# Sequence variation in a nanobody modelled against a DUF507 protein

The starting design is a 121-residue nanobody, posed against a mostly helical site on a DUF507 domain-containing protein from Chloroflexia. All structures and effects described here are computed predictions, not verified by experiment.

Target sequence: MKLSDARIERIATQIVDMLAERDDVRLQADDAGLLEGVATIMTDELGAEERIDAEAREILEQYRNDIAAGRLDYYELFRKVKSRLVNERKVVL

Starting nanobody: DVQLQESGGGSVQAGGSLTLSCTASGLIAKIDFWGWYRQAPGKERELIATITSGGTTNYKDSVQGRFIITRDNTGDNTKSTVTLQMNRLKPEDTAVYYCNTADLLRKRNTWGQGTRVTVSS

Modelled complex:
Amino acid sequence: MKLSDARIERIATQIVDMLAERDDVRLQADDAGLLEGVATIMTDELGAEERIDAEAREILEQYRNDIAAGRLDYYELFRKVKSRLVNERKVVL
Amino acid sequence: DVQLQESGGGSVQAGGSLTLSCTASGLIAKIDFWGWYRQAPGKERELIATITSGGTTNYKDSVQGRFIITRDNTGDNTKSTVTLQMNRLKPEDTAVYYCNTADLLRKRNTWGQGTRVTVSS
Repeated sequence: MKLSDARIERIATQIVDMLAERDDVRLQADDAGLLEGVATIMTDELGAEERIDAEAREILEQYRNDIAAGRLDYYELFRKVKSRLVNERKVVL
Repeated sequence: DVQLQESGGGSVQAGGSLTLSCTASGLIAKIDFWGWYRQAPGKERELIATITSGGTTNYKDSVQGRFIITRDNTGDNTKSTVTLQMNRLKPEDTAVYYCNTADLLRKRNTWGQGTRVTVSS
């Protein structure tokens, strides 16, 4: 599931605003710096699946000819590699 | 690491059958698929049959219907054996046959030493 950049920015703004209102929170960066930091963390975390998918595609490139010839099933191998990558990288999907 | 032991090669008359075996030991949980390759004299090594850890099989057209790849993993998590049943053998099946295991995540392939199959007319 993806969030648009605009929705990410809106959520990041709401988080920063909520933190800025708390008496027990001391902010060490200005609002623009915090907003950028929160938005970057959200973008990186939500982009993790696409990075895993890209890595799985690259791993299977070495078998391109055998897959095209029908000696290997691309989709079964992709699902298997993706499952192993998710586990190895500790990604939550 | 994975270690492979191949067996079952030999000579047979055209129309006959042979069974090749390949036993993997060691870190076998990391194997994503097994492949049988062959190399005829003067030719490039070619992939002819595969079986995945999930049991899906695929074959080169020229062996489809004659060769059967199976995998047996019963009762021993430290070993797995893959078998290639070769039926209705033809002289053009003459080659050295190699077992291969693939660890896709590590981009690692382990190869057997090869077993010779000779099919006489």

Residues are numbered sequentially along each chain, without an antibody numbering scheme. The binder's F33 (CDR1) and L104 (CDR3) lie against a nonpolar patch formed by target L60, Y63, L72, L77 and V81. Binder D32 and D103 form salt bridges with target R84, while L105 rests on target R84, L85 and E88. CDR2 hydrogen-bonds to target E76 and K80 and, with framework L47, meets the target loop around R71. Each variant is compared with the parent sequence, the best design up to that point.

1. T to W at position 50 is expected to reduce affinity sharply. In the parent, this CDR2 threonine hydrogen-bonds to the backbone of target R71 and lies against L72. The variant has no reliable bound pose, probably because the bulky indole cannot fit where the small hydroxyl sits.

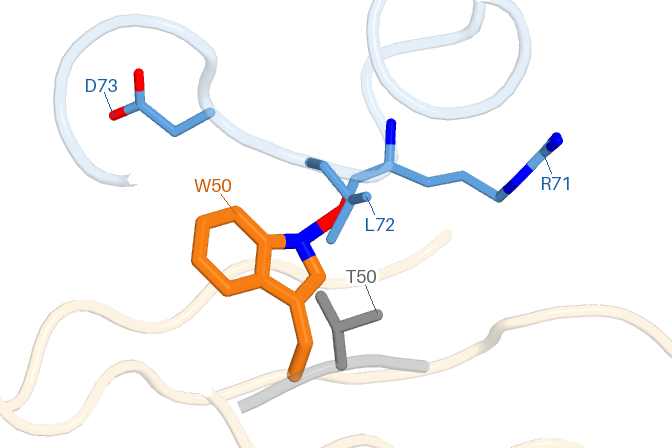
T to W at position 50 beside target R71, L72 and D73, with the old side chain gray, the new one orange and target residues blue. Dashes in these pictures mark polar contacts in a single prediction; the text goes by what most predictions agree on, which may be fewer bonds.

2. L to I at position 105 leaves predicted affinity essentially unchanged, and the parent stands. Isoleucine keeps contact with target R84 and L85 but not E88. Meanwhile, binder K30 gains a salt bridge with target E88, and binder L104 loses target L60. The position seems to tolerate a different aliphatic shape.

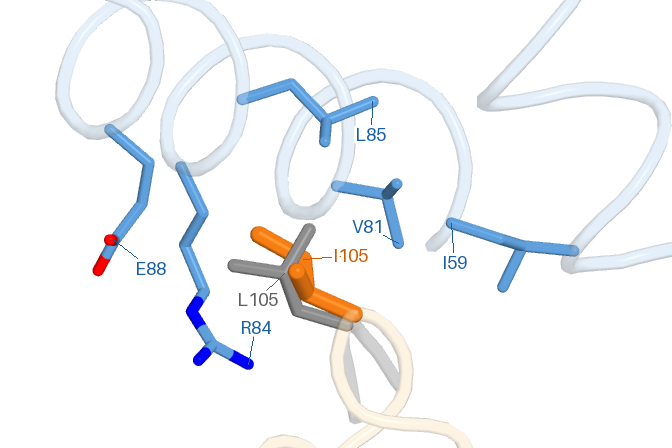
L to I at position 105, with target R84, L85 and E88.

3. Together, F to R at position 33 and L to K at position 104 are expected to reduce affinity greatly. Both original side chains cover the target's nonpolar patch, sharing Y63 and L77, and the variant finds no credible placement. Burying charges there is probably costly, though the two effects cannot be separated.

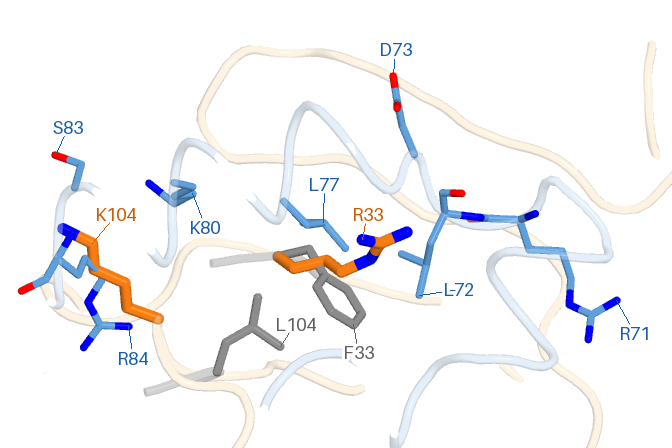
F to R at position 33 and L to K at position 104, overlaid on the parent's pose near target L72, L77 and K80.

4. K to S at position 30 is expected to enhance affinity, and this variant becomes the parent sequence. The CDR1 lysine makes a backbone hydrogen bond to target R84 but also brings a positive charge close to that arginine. Serine only grazes R84 in this model, so the gain plausibly comes from relieving repulsion.

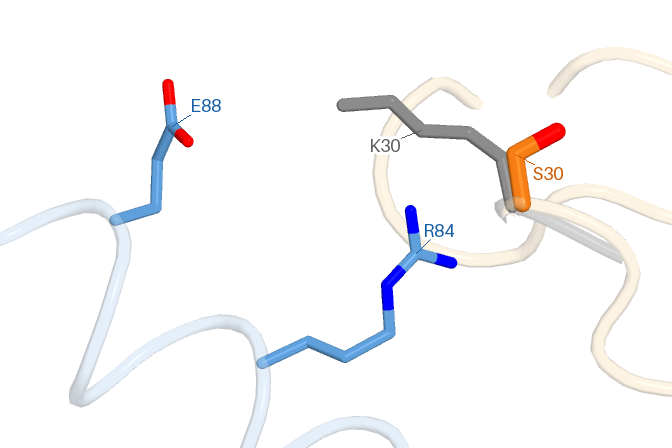
K to S at position 30, with target R84 and E88.

5. A variant combining D to V at position 32, F to Y at position 33 and L to F at position 105 is expected to reduce affinity severely. No dependable pose emerges. Valine cannot reproduce the salt bridges that binder D32 now makes with target K80 and R84, tyrosine brings a hydroxyl to the nonpolar patch, and phenylalanine adds bulk by target L85. Any of these could be responsible.

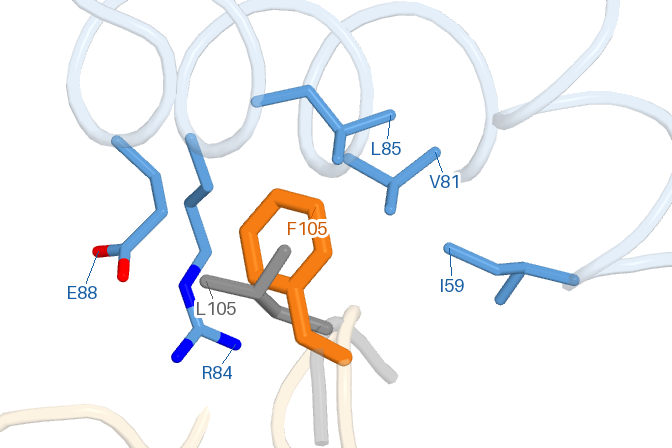
L to F at position 105, overlaid on the parent's pose near target V81, R84 and L85.

6. With D to Q at position 32, D to S at position 103 and N to Q at position 109, a large reduction in affinity is expected. The model cannot place this variant with confidence. Losing both carboxylates that face target R84 is a likely cause, although lengthening residue 109 may also disturb its hydrogen bond to target Y63.

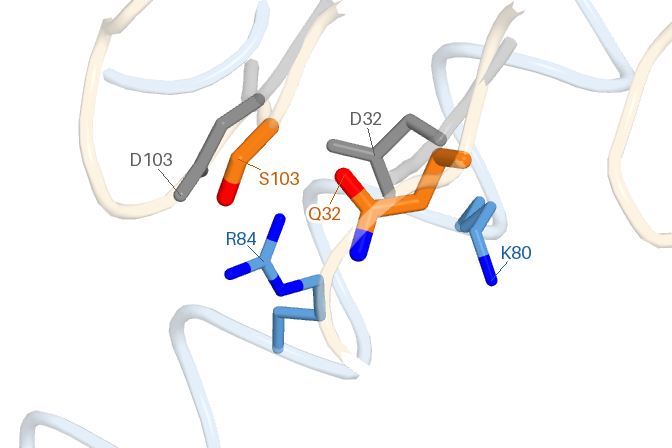
D to Q at position 32 and D to S at position 103, overlaid on the parent's pose near target K80 and R84.

7. T to K at position 57 and K to R at position 107 are jointly expected to enhance affinity, and both are carried forward. Residue 57 has no stable target contact in either form. In CDR3, arginine preserves the lysine's salt bridge with target E58 and contact with I59, and also lies against E58. Its broader guanidinium group may help, but an indirect effect of position 57 is possible too.

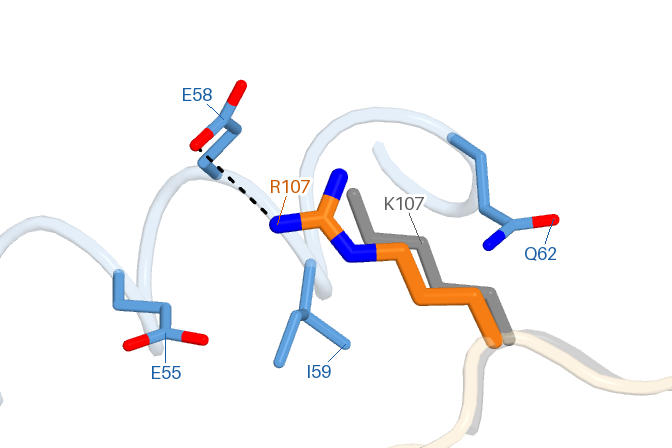
K to R at position 107, with target E55, E58, I59 and Q62.

8. S to E at position 53, paired with N to V at position 109, is expected to reduce affinity. Glutamate turns a hydrogen bond with target K80 into a salt bridge, but valine gives up the hydrogen bond to target Y63 and scarcely reaches it. Binder L47 and K60 also lose contact with target L72 and R71, respectively. The new charge pair apparently does not offset these losses.

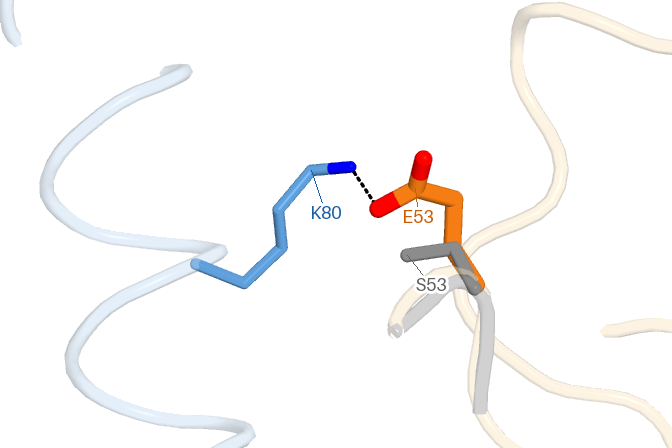
S to E at position 53, facing target K80.

9. N to Q at position 58, L to S at position 105 and N to G at position 109 are expected to reduce affinity markedly. Glutamine extends contact from target R71 to G70 and L72. However, serine retains only target R84, glycine loses the bond to target Y63, and binder L104 leaves target L60. The weakened CDR3 contacts probably outweigh the wider reach of CDR2.

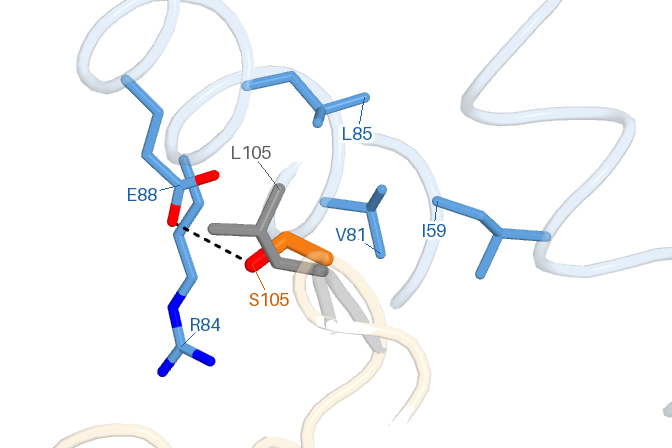
L to S at position 105, with target R84, L85 and E88.

10. Combining S to L at position 30 with R to S at position 107 is expected to reduce affinity greatly. In the current parent, residue 30 makes a backbone hydrogen bond to target R84, and leucine preserves it. Serine at 107 loses target E58 and I59, salt bridge included, and binder L104 also loses I59. The contacts point to position 107, without clearing the leucine.

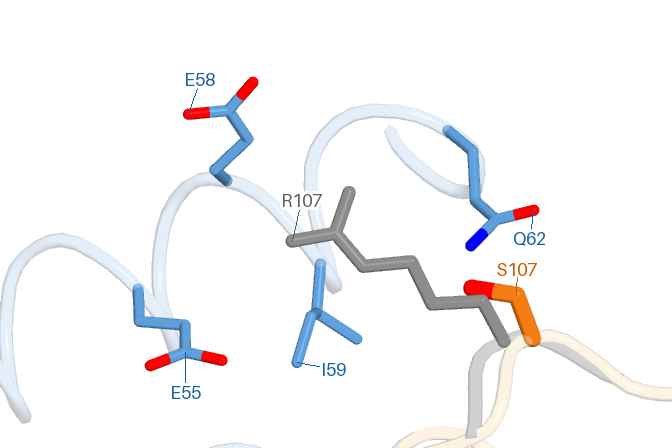
R to S at position 107, with target E58 and I59.

11. D to Q at position 103 is expected to reduce affinity. The salt bridge with target R84 disappears, and glutamine finds no lasting contact. The backbone hydrogen bond to R84 shifts from binder S30 to A29, binder K60 leaves target R71, and binder R106 no longer sits close to R84. This single mutation suggests that a neutral amide cannot replace the carboxylate.

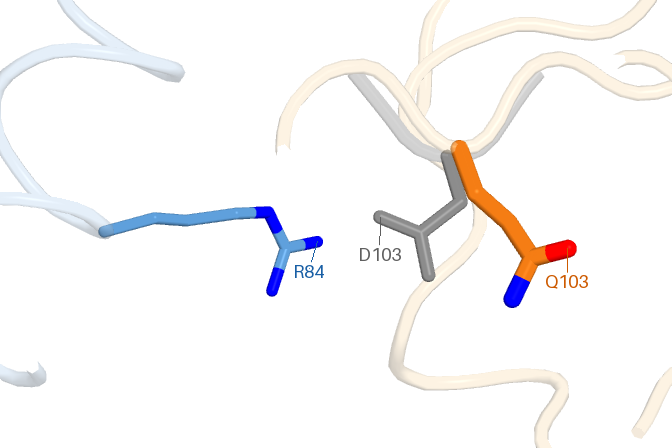
D to Q at position 103, beside target R84.

12. Affinity is expected to fall with N to L at position 58 and D to R at position 103. Leucine adds target L72 and D73 to the R71 contact, but arginine at 103 has no persistent partner, and the surrounding contacts shift as in variant 11. Losing the salt bridge with target R84 could account for the result, leaving the leucine's effect unknown.

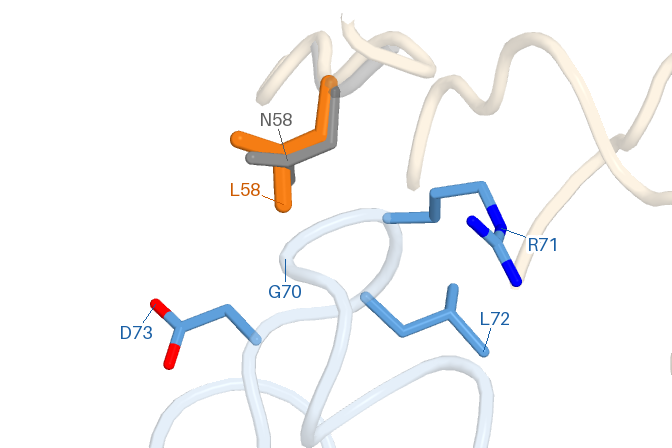
N to L at position 58, with the target loop from G70 to D73.

13. A to S at position 29, N to R at position 58 and L to V at position 105 are expected to enhance affinity, giving a new parent sequence. Residue 29 has no consistent target contact before or after. Arginine spreads from target R71 to G70 and D73 and forms a salt bridge with D73, while valine keeps target R84 and L85 but releases E88. Binder D32 regains its salt bridge with target K80, whereas binder L104 and R107 lose target L60 and I59, respectively. The charge pair with D73 is a plausible source of the gain, but it is not tested alone.

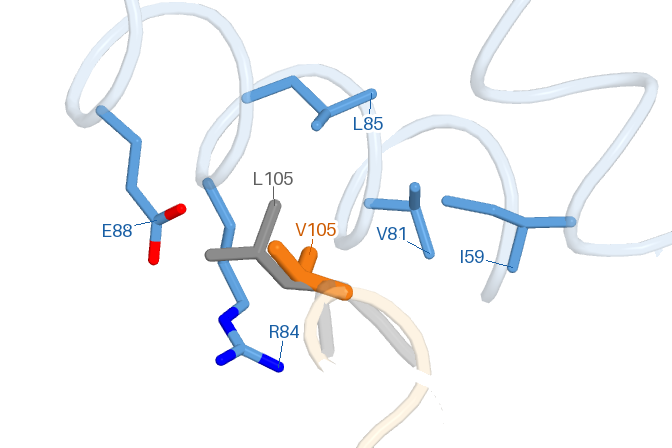
L to V at position 105, with target V81, R84, L85 and E88.

14. I to Y at position 31 is expected to reduce affinity. Isoleucine only brushes target K80, and tyrosine only brushes R84. Nearby, binder S30 exchanges its backbone hydrogen bond to target R84 for another hydrogen bond to that residue, binder V105 gains target V81, and binder F33 loses target L77. The larger ring may reshape CDR1, though its own contacts do not explain the result.

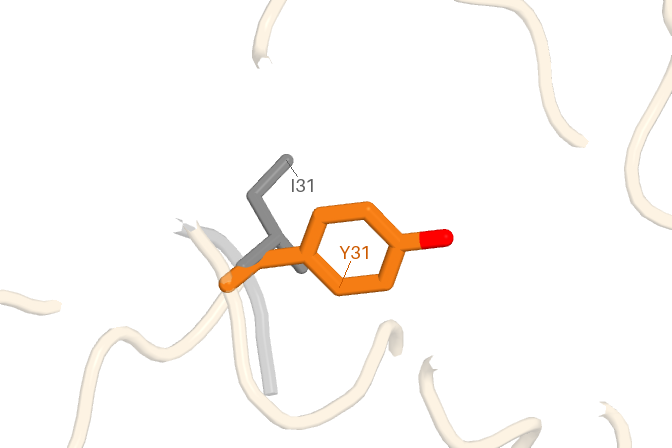
I to Y at position 31, with no target residue near enough to be drawn.

15. R to K at position 107 is expected to leave affinity about the same, so arginine stays. Lysine lacks the salt bridge with target E58 and only skims I59, while binder R58 gains target L72. That bridge therefore seems dispensable in this background, which cautions against crediting arginine alone for variant 7.

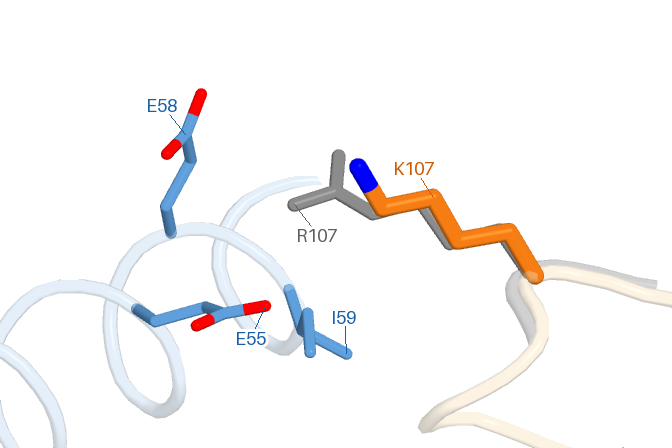
R to K at position 107, with target E55, E58 and I59.

16. The pair I to L at position 31 and R to Q at position 58 is expected to reduce affinity. Leucine loses the faint contact with target K80. Glutamine keeps target R71 but loses G70 and the salt bridge with D73. This fits a useful role for arginine, although variant 14 shows that position 31 can matter by itself.

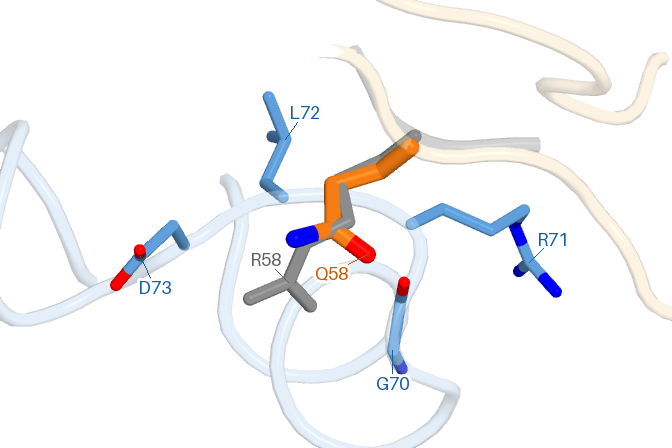
R to Q at position 58, with target G70, R71, L72 and D73.

17. For D to V at position 32, T to Q at position 50 and V to Q at position 105, the expected reduction in affinity is large. No convincing complex is obtained. The mutations remove the carboxylate facing target K80 and R84, lengthen the side chain against the target R71 backbone, and put a polar group by target L85. Their separate shares are unknown.

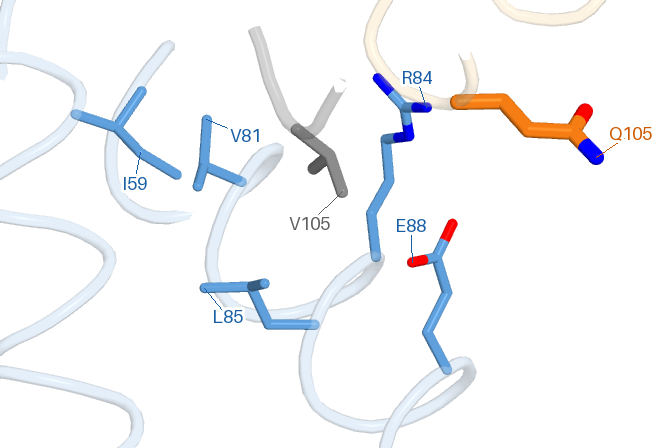
V to Q at position 105, overlaid on the parent's pose near target R84, L85 and E88.

18. D to G at position 103 and R to G at position 106 are expected to reduce affinity steeply. The variant has no trustworthy pose. Removing binder R106 should ease repulsion with target R84, but the salt bridge from binder D103 goes too, and two glycines may leave CDR3 too flexible.

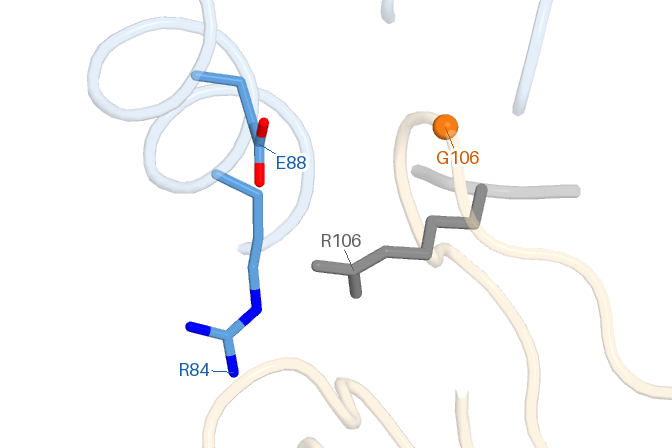
R to G at position 106, overlaid on the parent's pose near target R84 and E88.

The best design overall is variant 13, which carries S29, S30, K57, R58, V105 and R107. It is expected to enhance affinity greatly over the starting design, although its modelled interface is only moderately confident.

Final nanobody: DVQLQESGGGSVQAGGSLTLSCTASGLISSIDFWGWYRQAPGKERELIATITSGGTKRYKDSVQGRFIITRDNTGDNTKSTVTLQMNRLKPEDTAVYYCNTADLVRRRNTWGQGTRVTVSS

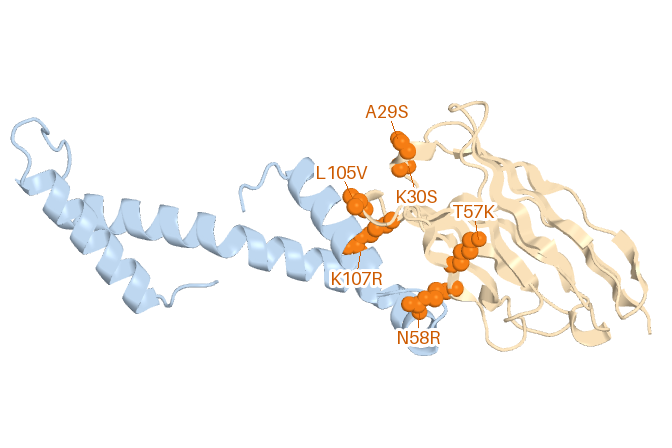
The final complex, with the target pale blue, the binder pale orange and side chains that differ from the start as orange spheres.

The predictions favor a binder that covers the target's nonpolar patch and complements the charges around it. Binder F33 and L104 supply hydrophobic side chains for target Y63, L72, L77 and V81, and an aliphatic residue at 105 suits target L85. Target K80 and R84 call for acidic partners at binder positions 32 and 103, with the most direct evidence for D103, and serine is preferred to lysine at nearby position 30. At the target loop, the favored arrangement is a small threonine at binder position 50 and arginine at 58, reaching target D73. Arginine or lysine serves at binder position 107, near target E58 and I59. Binder L47 against the loop and the hydrogen bonds from binder T52, S53 and T56 to target E76 and K80 persist in the final design. The predictions disfavor tryptophan at binder position 50, tyrosine at 31 and loss of the acid at 103. On the weaker evidence of combined mutations, they also argue against charges on the nonpolar patch, polar residues at 105 and serine at 107.